The site on this small ubiquitin-related modifier from Solanum poses a mixed chemical problem: hydrophobic side chains on a strand and a helix lie among flexible, positively charged lysines. An antibody Fv must cover the greasy surface without burying a charge unpartnered. All structures and changes in binding here come from computation, not measurement.

Target sequence: MSENRSPVDETTTIEIHVQSQDGSIIIFNVSPDTIIKKIFMIYCKKKQMDYKTVRFLFDGKRASPTKTIDEIGLKNGDQIVVVLHQDGGGFTN

Starting Fv: VH: QVQLVQSGAEVKKPGASVKVSCKASGYTFTGSTMNWVRQAPGQGLEWMGEIYVGWNITYYDEKFQGRVTMTRDTSISTAYMELSRLRSDDTAVYYCARSDQLSVVPLEYWGQGTTVTVSS VL: DIQMTQSPSFLSASVGDRVTITCRASQSVTNLLAWYQQKPEKAPKRLIYKASSLESGVPSRFSGSGSGTEFTLTISSLQPEDFATYYCQQSDGYPYTFGQGTKLEIK

Folding the sequences together gives this model.
């Protein structure tokens, strides 16, 4: 259980931009110690999508869902891109 | 049983800030979102944004980005909306309205409203 | 932003009448549409959610239908307490948006 590092009420937050596949952008205000998966869960709830059907990318690489904003290196105004998880690119023949 | 009780009416001058409180009871505060909606005199409803209470994550309508701050104090089950650099067209009734954070449909329960009047 | 357009903006009707209010979205909102009733000097009250699901305690004369871009609220037999302003609201996308409202008045 983590210690109380800072107040979670009116502390400094940064903007994280989440770009949907249709080009629209959702802007969340988060503290740097937020676990990024929480943003992914909100996105999936709002879009009525199963979390397992999408991938969240920062700088073209999958953003690890267990890391904080700081640990990923996200800064104010940075963008996460949502893409569909392609579950059929393999072949067995 | 769910209750949302808002702070009293405010009269402000242009350029000032206002902070409206919304005290929640009768449900798990940290498992919810709190939404803020305003209504200018004789006008319709305008959604301003929401806070995911347990996670302290907010989204603001672009119209208010940079002027609005939504916060909460979980120790007293109270949400806050602060609007800065007030103008006369910010005169409105401001409502808090809650949703379960697991629900896809917001604005289930509403506070009584707080009248904010901005006049010189 | 997803625009929500209600029609009519004003409606005059008598007790006992059947009333239909329409809400159109500028793009699909799936079934993530709610209907609210607001009386003067009062907070809105949610009547219908997910287009057609009736809130507990709301009289069965209220019903909702539709999906995608076209939605209706129907009151099958108006009662005196139903004279109010009605709003639709989508929650499919941020920002959430309301229709402009339909004021229902006694004829």
């Amino acid at each position: 259980m983590s210690e109380n590092r800072s107040p979670v009420d009116e502390t400094t937050t940064i903007e994280i931009h989440v770009q949907s596949q249709d080009g629209s952008i959702i802007i969340f205000n988060v503290s740097p110690d937020t676990i990024i998966k929480k943003i992914f869960m909100i996105y999936c709830k709002k879009k009525q999508m199963d979390y397992k059907t999408v991938r969240f990318l920062f700088d073209g690489k999958r953003a690890s869902p267990t890391k904080t904003i700081d640990e990923i290196g996200l800064k104010n105004g940075d963008q996460i891109v949502v893409v569909l998880h392609q579950d059929g690119g393999g072949f067995t023949n | 049983q769910v209750q949302l009780v808002q702070s009293g009416a405010e009269v402000k001058k242009p350029g000032a800030s206002v902070k409206v409180s919304c005290k929640a009871s009768g449900y798990t505060f940290t498992g919810s979102t709190m939404n803020w909606v305003r209504q200018a005199p004789g006008q319709g409803l305008e959604w301003m944004g929401e806070i995911y209470v347990g996670w302290n994550i907010t989204y603001y309508d672009e119209k208010f980005q940079g002027r609005v701050t939504m916060t909460r104090d979980t120790s007293i089950s109270t949400a806050y909306m602060e609007l800065s650099r007030l103008r006369s067209d910010d005169t409105a009734v401001y409502y808090c309205a809650r949703s379960d954070q697991l629900s896809v449909v917001p604005l289930e329960y509403w506070g009584q409203g707080t009248t904010v009047t901005v006049s010189s | 932003d997803i625009q929500m357009t209600q029609s009519p903006s004003f409606l005059s009707a008598s007790v006992g009448d059947r009333v239909t209010i329409t809400c159109r979205a500028s793009q699909s909102v799936t079934n993530l549409l709610a209907w609210y009733q607001q009386k003067p000097e009062k907070a809105p009250k949610r009547l219908i959610y997910k287009a057609s699901s009736l809130e507990s305690g709301v009289p069965s004369r209220f019903s909702g239908s539709g999906s995608g871009t076209e939605f209706t609220l129907t009151i099958s037999s108006l009662q005196p307490e139903d004279f109010a302003t009605y709003y639709c609201q989508q929650s499919d996308g941020y920002p959430y948006t309301f229709g402009q409202g339909t004021k229902l008045e006694i004829k």

Numbering is sequential along each chain. Binder residues are marked heavy or light; all others are the target's. Each mutant is built on the best design so far and compared with it.

## Mutant 1

Heavy p.Ile57Phe/p.Ser103Trp has a negative predicted effect. Heavy Ile57 nestles among Phe28, Val30, Thr34, Lys38 and Ile42, while heavy Ser103 has a backbone hydrogen bond with Lys45. The mutant cannot be placed reliably, so crowding by the larger rings is only a guess.

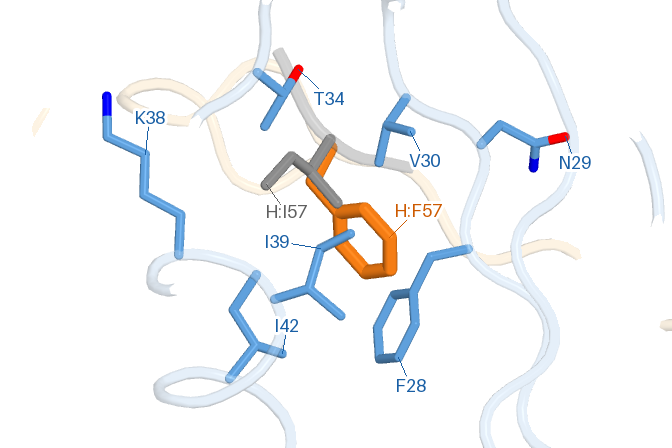
Heavy p.Ile57Phe, old side chain gray and new orange, with target residues including Phe28, Val30 and Ile42 in blue. Each close-up shows one of several predicted models, with close polar atoms joined by dashes; the description keeps to bonds found in a majority of the models.

## Mutant 2

For heavy p.Thr58Ser/p.Leu102Glu, the predicted effect is strongly positive, and both replacements are kept. In CDR-H2, heavy Ser58 preserves threonine's backbone pairing with Asn29. In CDR-H3, heavy Glu102 only grazes Lys45, as leucine does. These contacts explain little, though an acid may suit the lysine-rich helix.

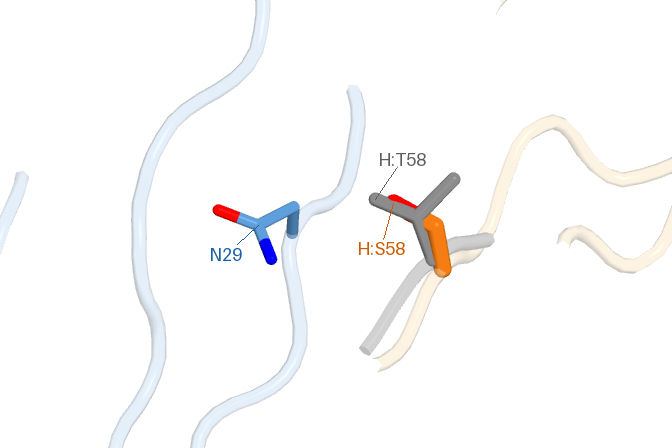
Heavy p.Thr58Ser beside target Asn29.

## Mutant 3

Heavy p.Glu50Arg with light p.Asp92Arg/p.Tyr94Ser gives a strongly negative predicted effect. The replacements remove heavy Glu50's salt bridge to Lys46 and light Tyr94's ring against Ile26 and Lys46; light Asp92 is peripheral. No trustworthy pose emerges, but the arginines plausibly repel the lysines.

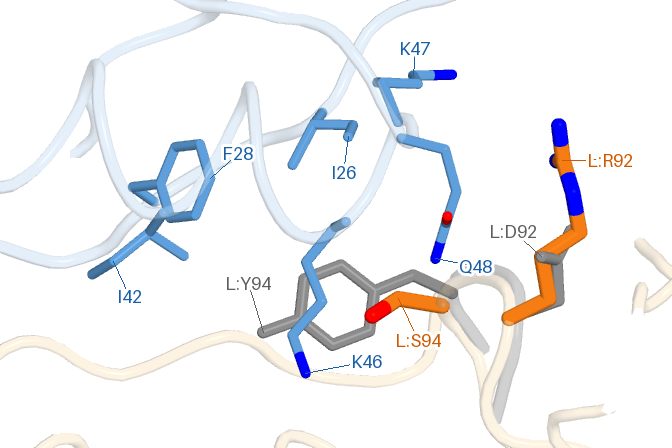
Light p.Asp92Arg/p.Tyr94Ser with target Ile26, Lys46 and Gln48.

## Mutant 4

Heavy p.Val104Leu with light p.Tyr96Leu is predicted to be roughly neutral and is not kept. Heavy position 104 loosens against Lys45, and light position 96 loses its hydrogen bond to Lys46. New contacts, from heavy Tyr59 to Lys46 and light Asp92 to Gln48, may compensate.

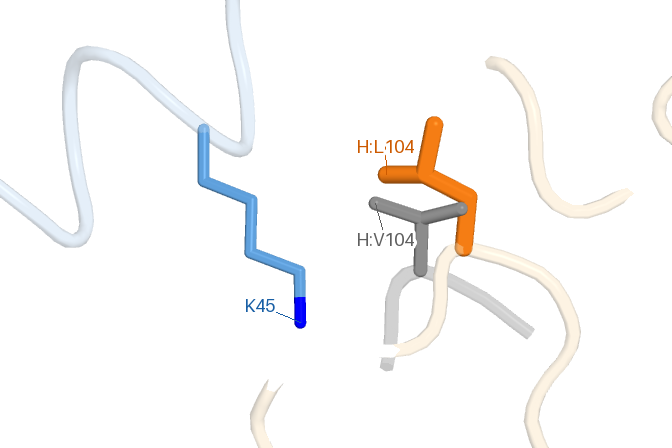
Heavy p.Val104Leu beside target Lys45.

## Mutant 5

With heavy p.Tyr52Asp and light p.Asp92Thr, the prediction is sharply negative. Heavy Tyr52 rests on Ile42, whereas light Asp92 merely brushes Lys46 and Gln48. A carboxylate would cover isoleucine poorly, although the mutant's placement is too uncertain to confirm this.

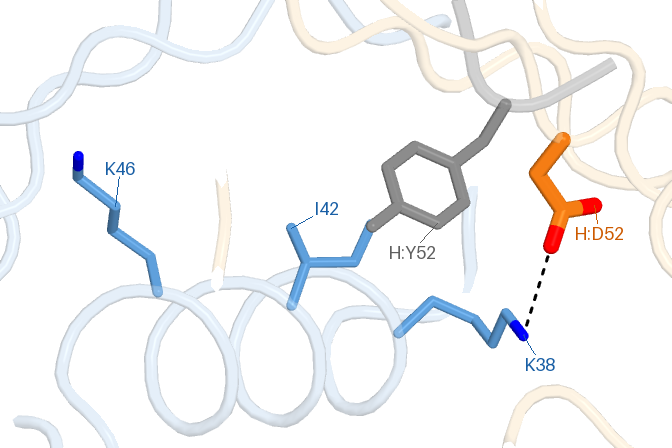
Heavy p.Tyr52Asp with target Lys38, Ile42 and Lys46.

## Mutant 6

Heavy p.Trp55Ala/p.Tyr59Gly has a positive predicted effect and is carried forward. Heavy Ala55 still meets Lys38 but no longer Ile42. Heavy Gly59 gives up packing against Ile26 and skims Ile27 and Asn29. Heavy Gln65 gains a hydrogen bond to Asn29, so shedding bulk may let the binder settle differently along the strand.

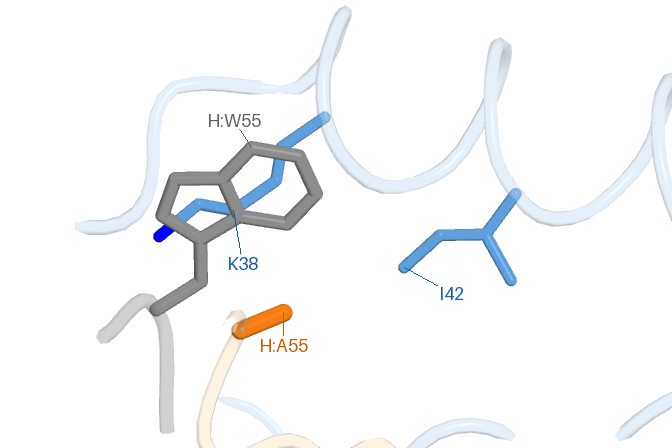
Heavy p.Trp55Ala with target Lys38 and Ile42.

## Mutant 7

Heavy p.Ser58Lys/p.Ser103Arg leaves the prediction about level and is set aside. Heavy Lys58 retains the backbone pairing with Asn29, which needs no particular side-chain group. Heavy Arg103 finds no lasting partner, but the serine it replaces hardly reaches Lys45 in this design.

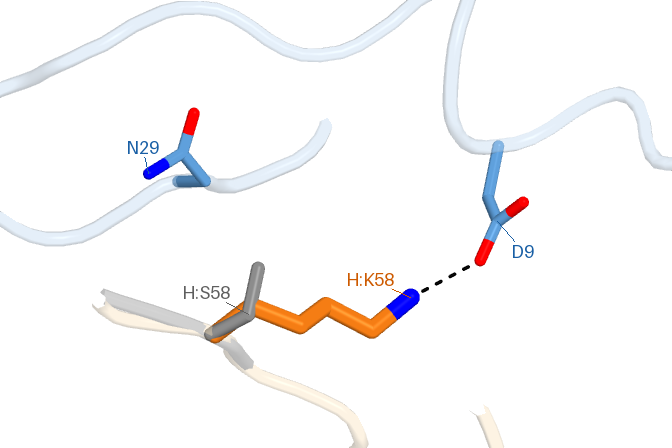
Heavy p.Ser58Lys with target Asp9 and Asn29.

## Mutant 8

Combining heavy p.Ser58Thr/p.Glu102Gly with light p.Gly93Asp has a large negative predicted effect. The binder shifts: heavy position 58 leaves Asn29, and heavy position 102 drifts from Lys45 toward Thr34. Light position 93, formerly near Ile25, forms a salt bridge with Lys52, which apparently cannot offset the lost strand pairing.

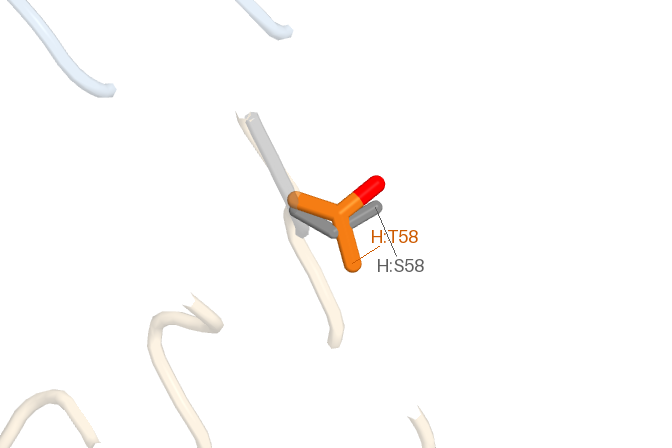
Heavy p.Ser58Thr, with the earlier binder laid onto the mutant's pose and no target residue near enough to draw.

## Mutant 9

The predicted effect of heavy p.Tyr52Trp/p.Ser58Gly is strongly negative. Heavy Tyr52 by now lies against Phe28, Ile42 and Lys46 and hydrogen-bonds to that lysine; tryptophan keeps only the packing. Heavy Gly58 still pairs with the Asn29 backbone, but further bonds to Asn29 from this position and heavy Gln65 disappear. Either polar loss could matter.

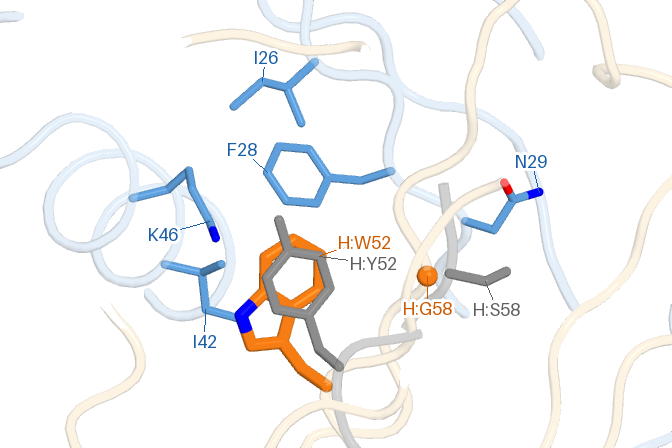
Heavy p.Tyr52Trp/p.Ser58Gly with target Phe28, Asn29, Ile42 and Lys46.

## Mutant 10

Heavy p.Tyr52Phe/p.Glu102Arg yields a markedly negative prediction. Lacking the hydroxyl, heavy Phe52 stays against Ile42 and Lys46 but loses the hydrogen bond and the Phe28 contact. Heavy Arg102 loses glutamate's faint touch on Lys45. Both the missing hydroxyl and the reversed charge are plausible causes.

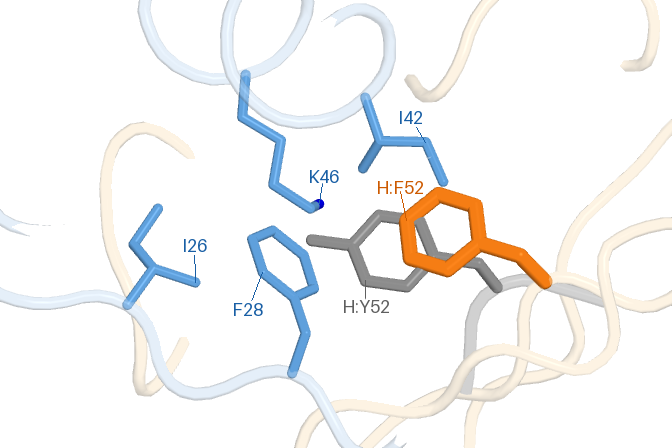
Heavy p.Tyr52Phe with target Phe28, Ile42 and Lys46.

## Mutant 11

When heavy p.Tyr52Phe accompanies light p.Tyr94Arg, the predicted effect is again strongly negative. In the best design so far, light Tyr94 pairs with the Ile25 backbone and covers Ile26 and Ile27. The mutant has no dependable pose, but it lacks both this ring and the heavy Tyr52 hydroxyl that serves Lys46.

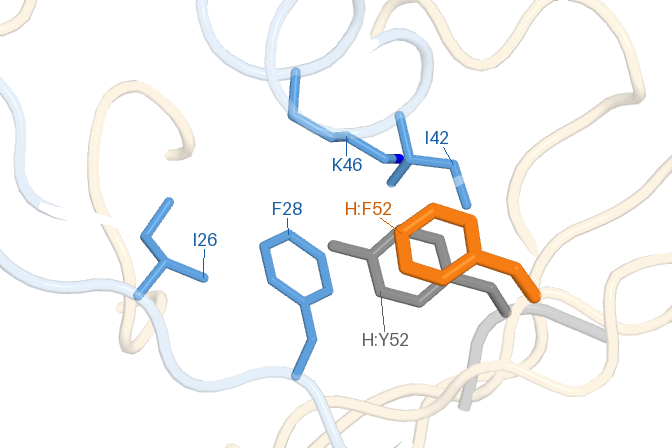
Heavy p.Tyr52Phe among target Ile26, Phe28, Ile42 and Lys46.

## Mutant 12

Heavy p.Ala55Trp/p.Val104Asn with light p.Asp92Gly has a large positive predicted effect, and all three are kept. Heavy Trp55 regains Ile42, suggesting that mutant 6 need not owe its gain to alanine. Heavy Asn104 gives up valine's packing against Lys45 and Lys46, while heavy Glu102 gains a backbone hydrogen bond with Lys45.

Light Asp92 by this stage bridges to Lys47 but also sits near the like-charged Asp22. Glycine exchanges both for a backbone hydrogen bond with Gln48. Better helix coverage and less repulsion may each contribute.

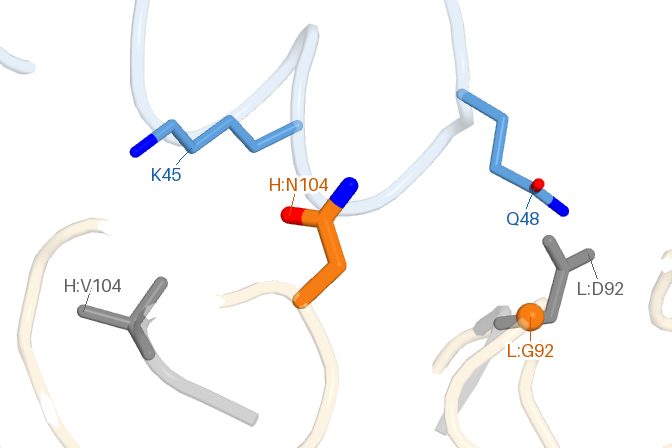
Light p.Asp92Gly and heavy p.Val104Asn with target Lys45 and Gln48.

## Mutant 13

For heavy p.Gln101Glu/p.Asn104Trp, the predicted effect is negative. Heavy Glu101 preserves the backbone hydrogen bond with Lys45, and heavy Trp104 leans on that lysine more than asparagine does. However, heavy Glu102 loses its bond there, perhaps because the bulky ring disturbs the loop.

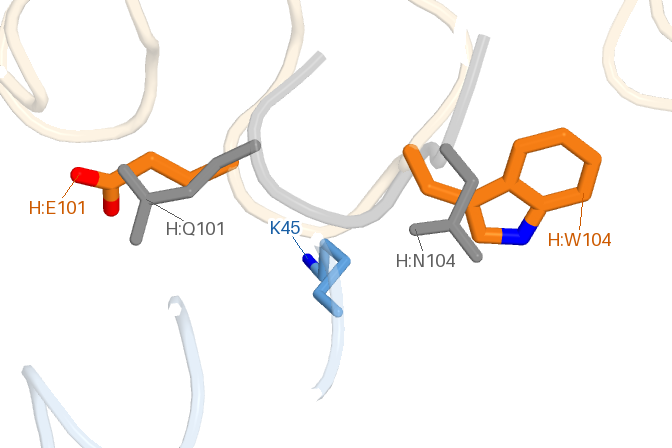
Heavy p.Gln101Glu/p.Asn104Trp around target Lys45.

## Mutant 14

Heavy p.Trp55Tyr/p.Glu102Gly plus light p.Tyr94Asp comes out strongly negative in the prediction. Heavy Tyr55 still covers Lys38 and Ile42, and light Asp94 stays on Ile26 while forming a salt bridge with Lys46. Backbone hydrogen bonds from heavy position 102 to Lys45 and light Gly92 to Gln48 vanish, possibly outweighing the new charge pair.

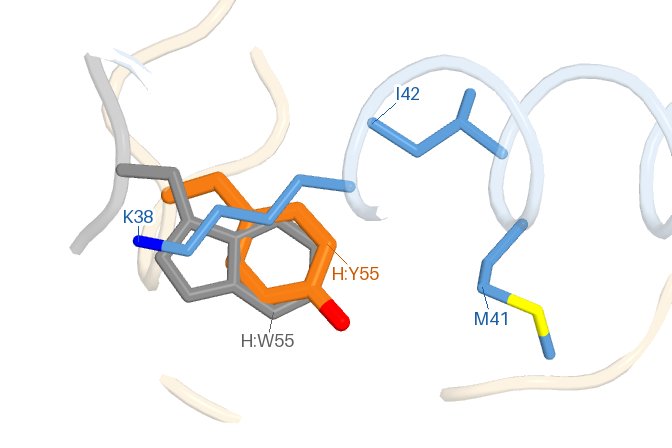
Heavy p.Trp55Tyr with target Lys38, Met41 and Ile42.

## Mutant 15

Heavy p.Gly59Ala with light p.Tyr96His makes little predicted difference and is not adopted. Light His96 takes over tyrosine's hydrogen bond to Lys46. Heavy Ala59 reaches Phe28 and heavy Asn104 bonds to the Lys45 backbone, without evident net benefit.

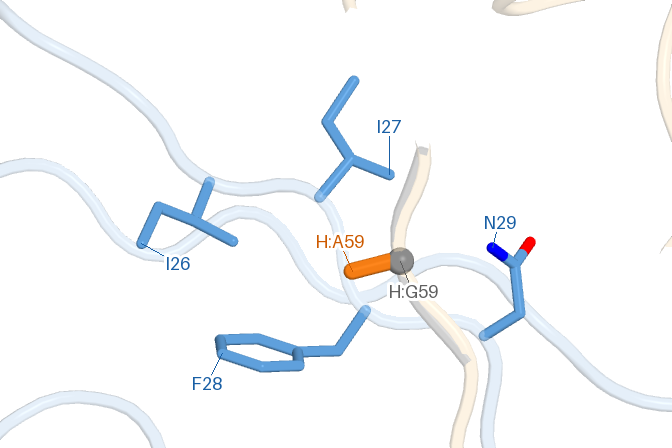
Heavy p.Gly59Ala along target Ile26, Ile27, Phe28 and Asn29.

## Mutant 16

Heavy p.Ile57Val and light p.Tyr94Gln/p.Tyr96Pro together have a negative predicted effect. The shorter heavy Val57 keeps Phe28, Val30 and Ile42 but loses Thr34. Light Pro96 drops the hydrogen bond to Lys46, although light Gln94 adds one and retains its packing. Thinner hydrophobic coverage or proline's constraint on CDR-L3 could be responsible.

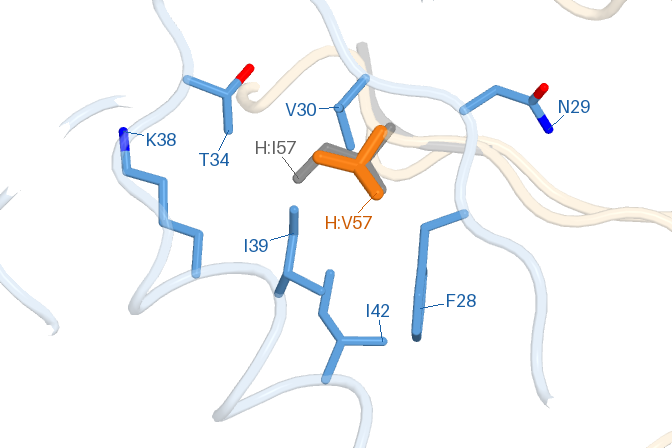
Heavy p.Ile57Val with target Phe28, Val30, Thr34 and Ile42.

## The overall best design

Mutant 12 ranks highest, with predicted binding far better than the start. Its net replacements are heavy p.Thr58Ser/p.Tyr59Gly/p.Leu102Glu/p.Val104Asn and light p.Asp92Gly.

Final Fv: VH: QVQLVQSGAEVKKPGASVKVSCKASGYTFTGSTMNWVRQAPGQGLEWMGEIYVGWNISGYDEKFQGRVTMTRDTSISTAYMELSRLRSDDTAVYYCARSDQESNVPLEYWGQGTTVTVSS VL: DIQMTQSPSFLSASVGDRVTITCRASQSVTNLLAWYQQKPEKAPKRLIYKASSLESGVPSRFSGSGSGTEFTLTISSLQPEDFATYYCQQSGGYPYTFGQGTKLEIK

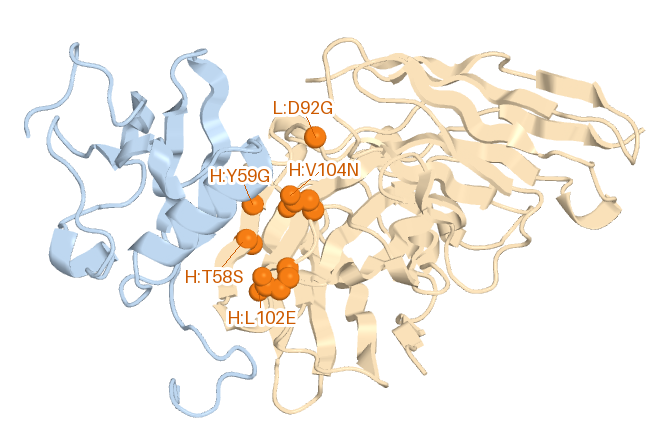
The final complex, target pale blue and binder pale orange, with side chains that differ from the start as orange spheres.

Because no replacement is tested alone, preferences at single positions are inferences. The predictions favor an interface centred on CDR-H2. Heavy Ile57 supplies a branched hydrophobe between strand and helix, heavy Trp55 lays a broad ring over Lys38 and Ile42, and heavy Ser58 pairs with the Asn29 backbone, next to a small residue at heavy position 59.

Around Lys46, they favor an acid at heavy position 50 and tyrosines at heavy position 52 and light position 94; light position 96 is more tolerant. Near Lys45 they favor heavy Glu102 and backbone hydrogen bonds from CDR-H3, and near Gln48, light Gly92.

They argue against exchanging the acids near these lysines for arginine, replacing heavy Tyr52 or light Tyr94, and resizing heavy Ile57. A new salt bridge does not appear to repay the loss of backbone hydrogen bonds.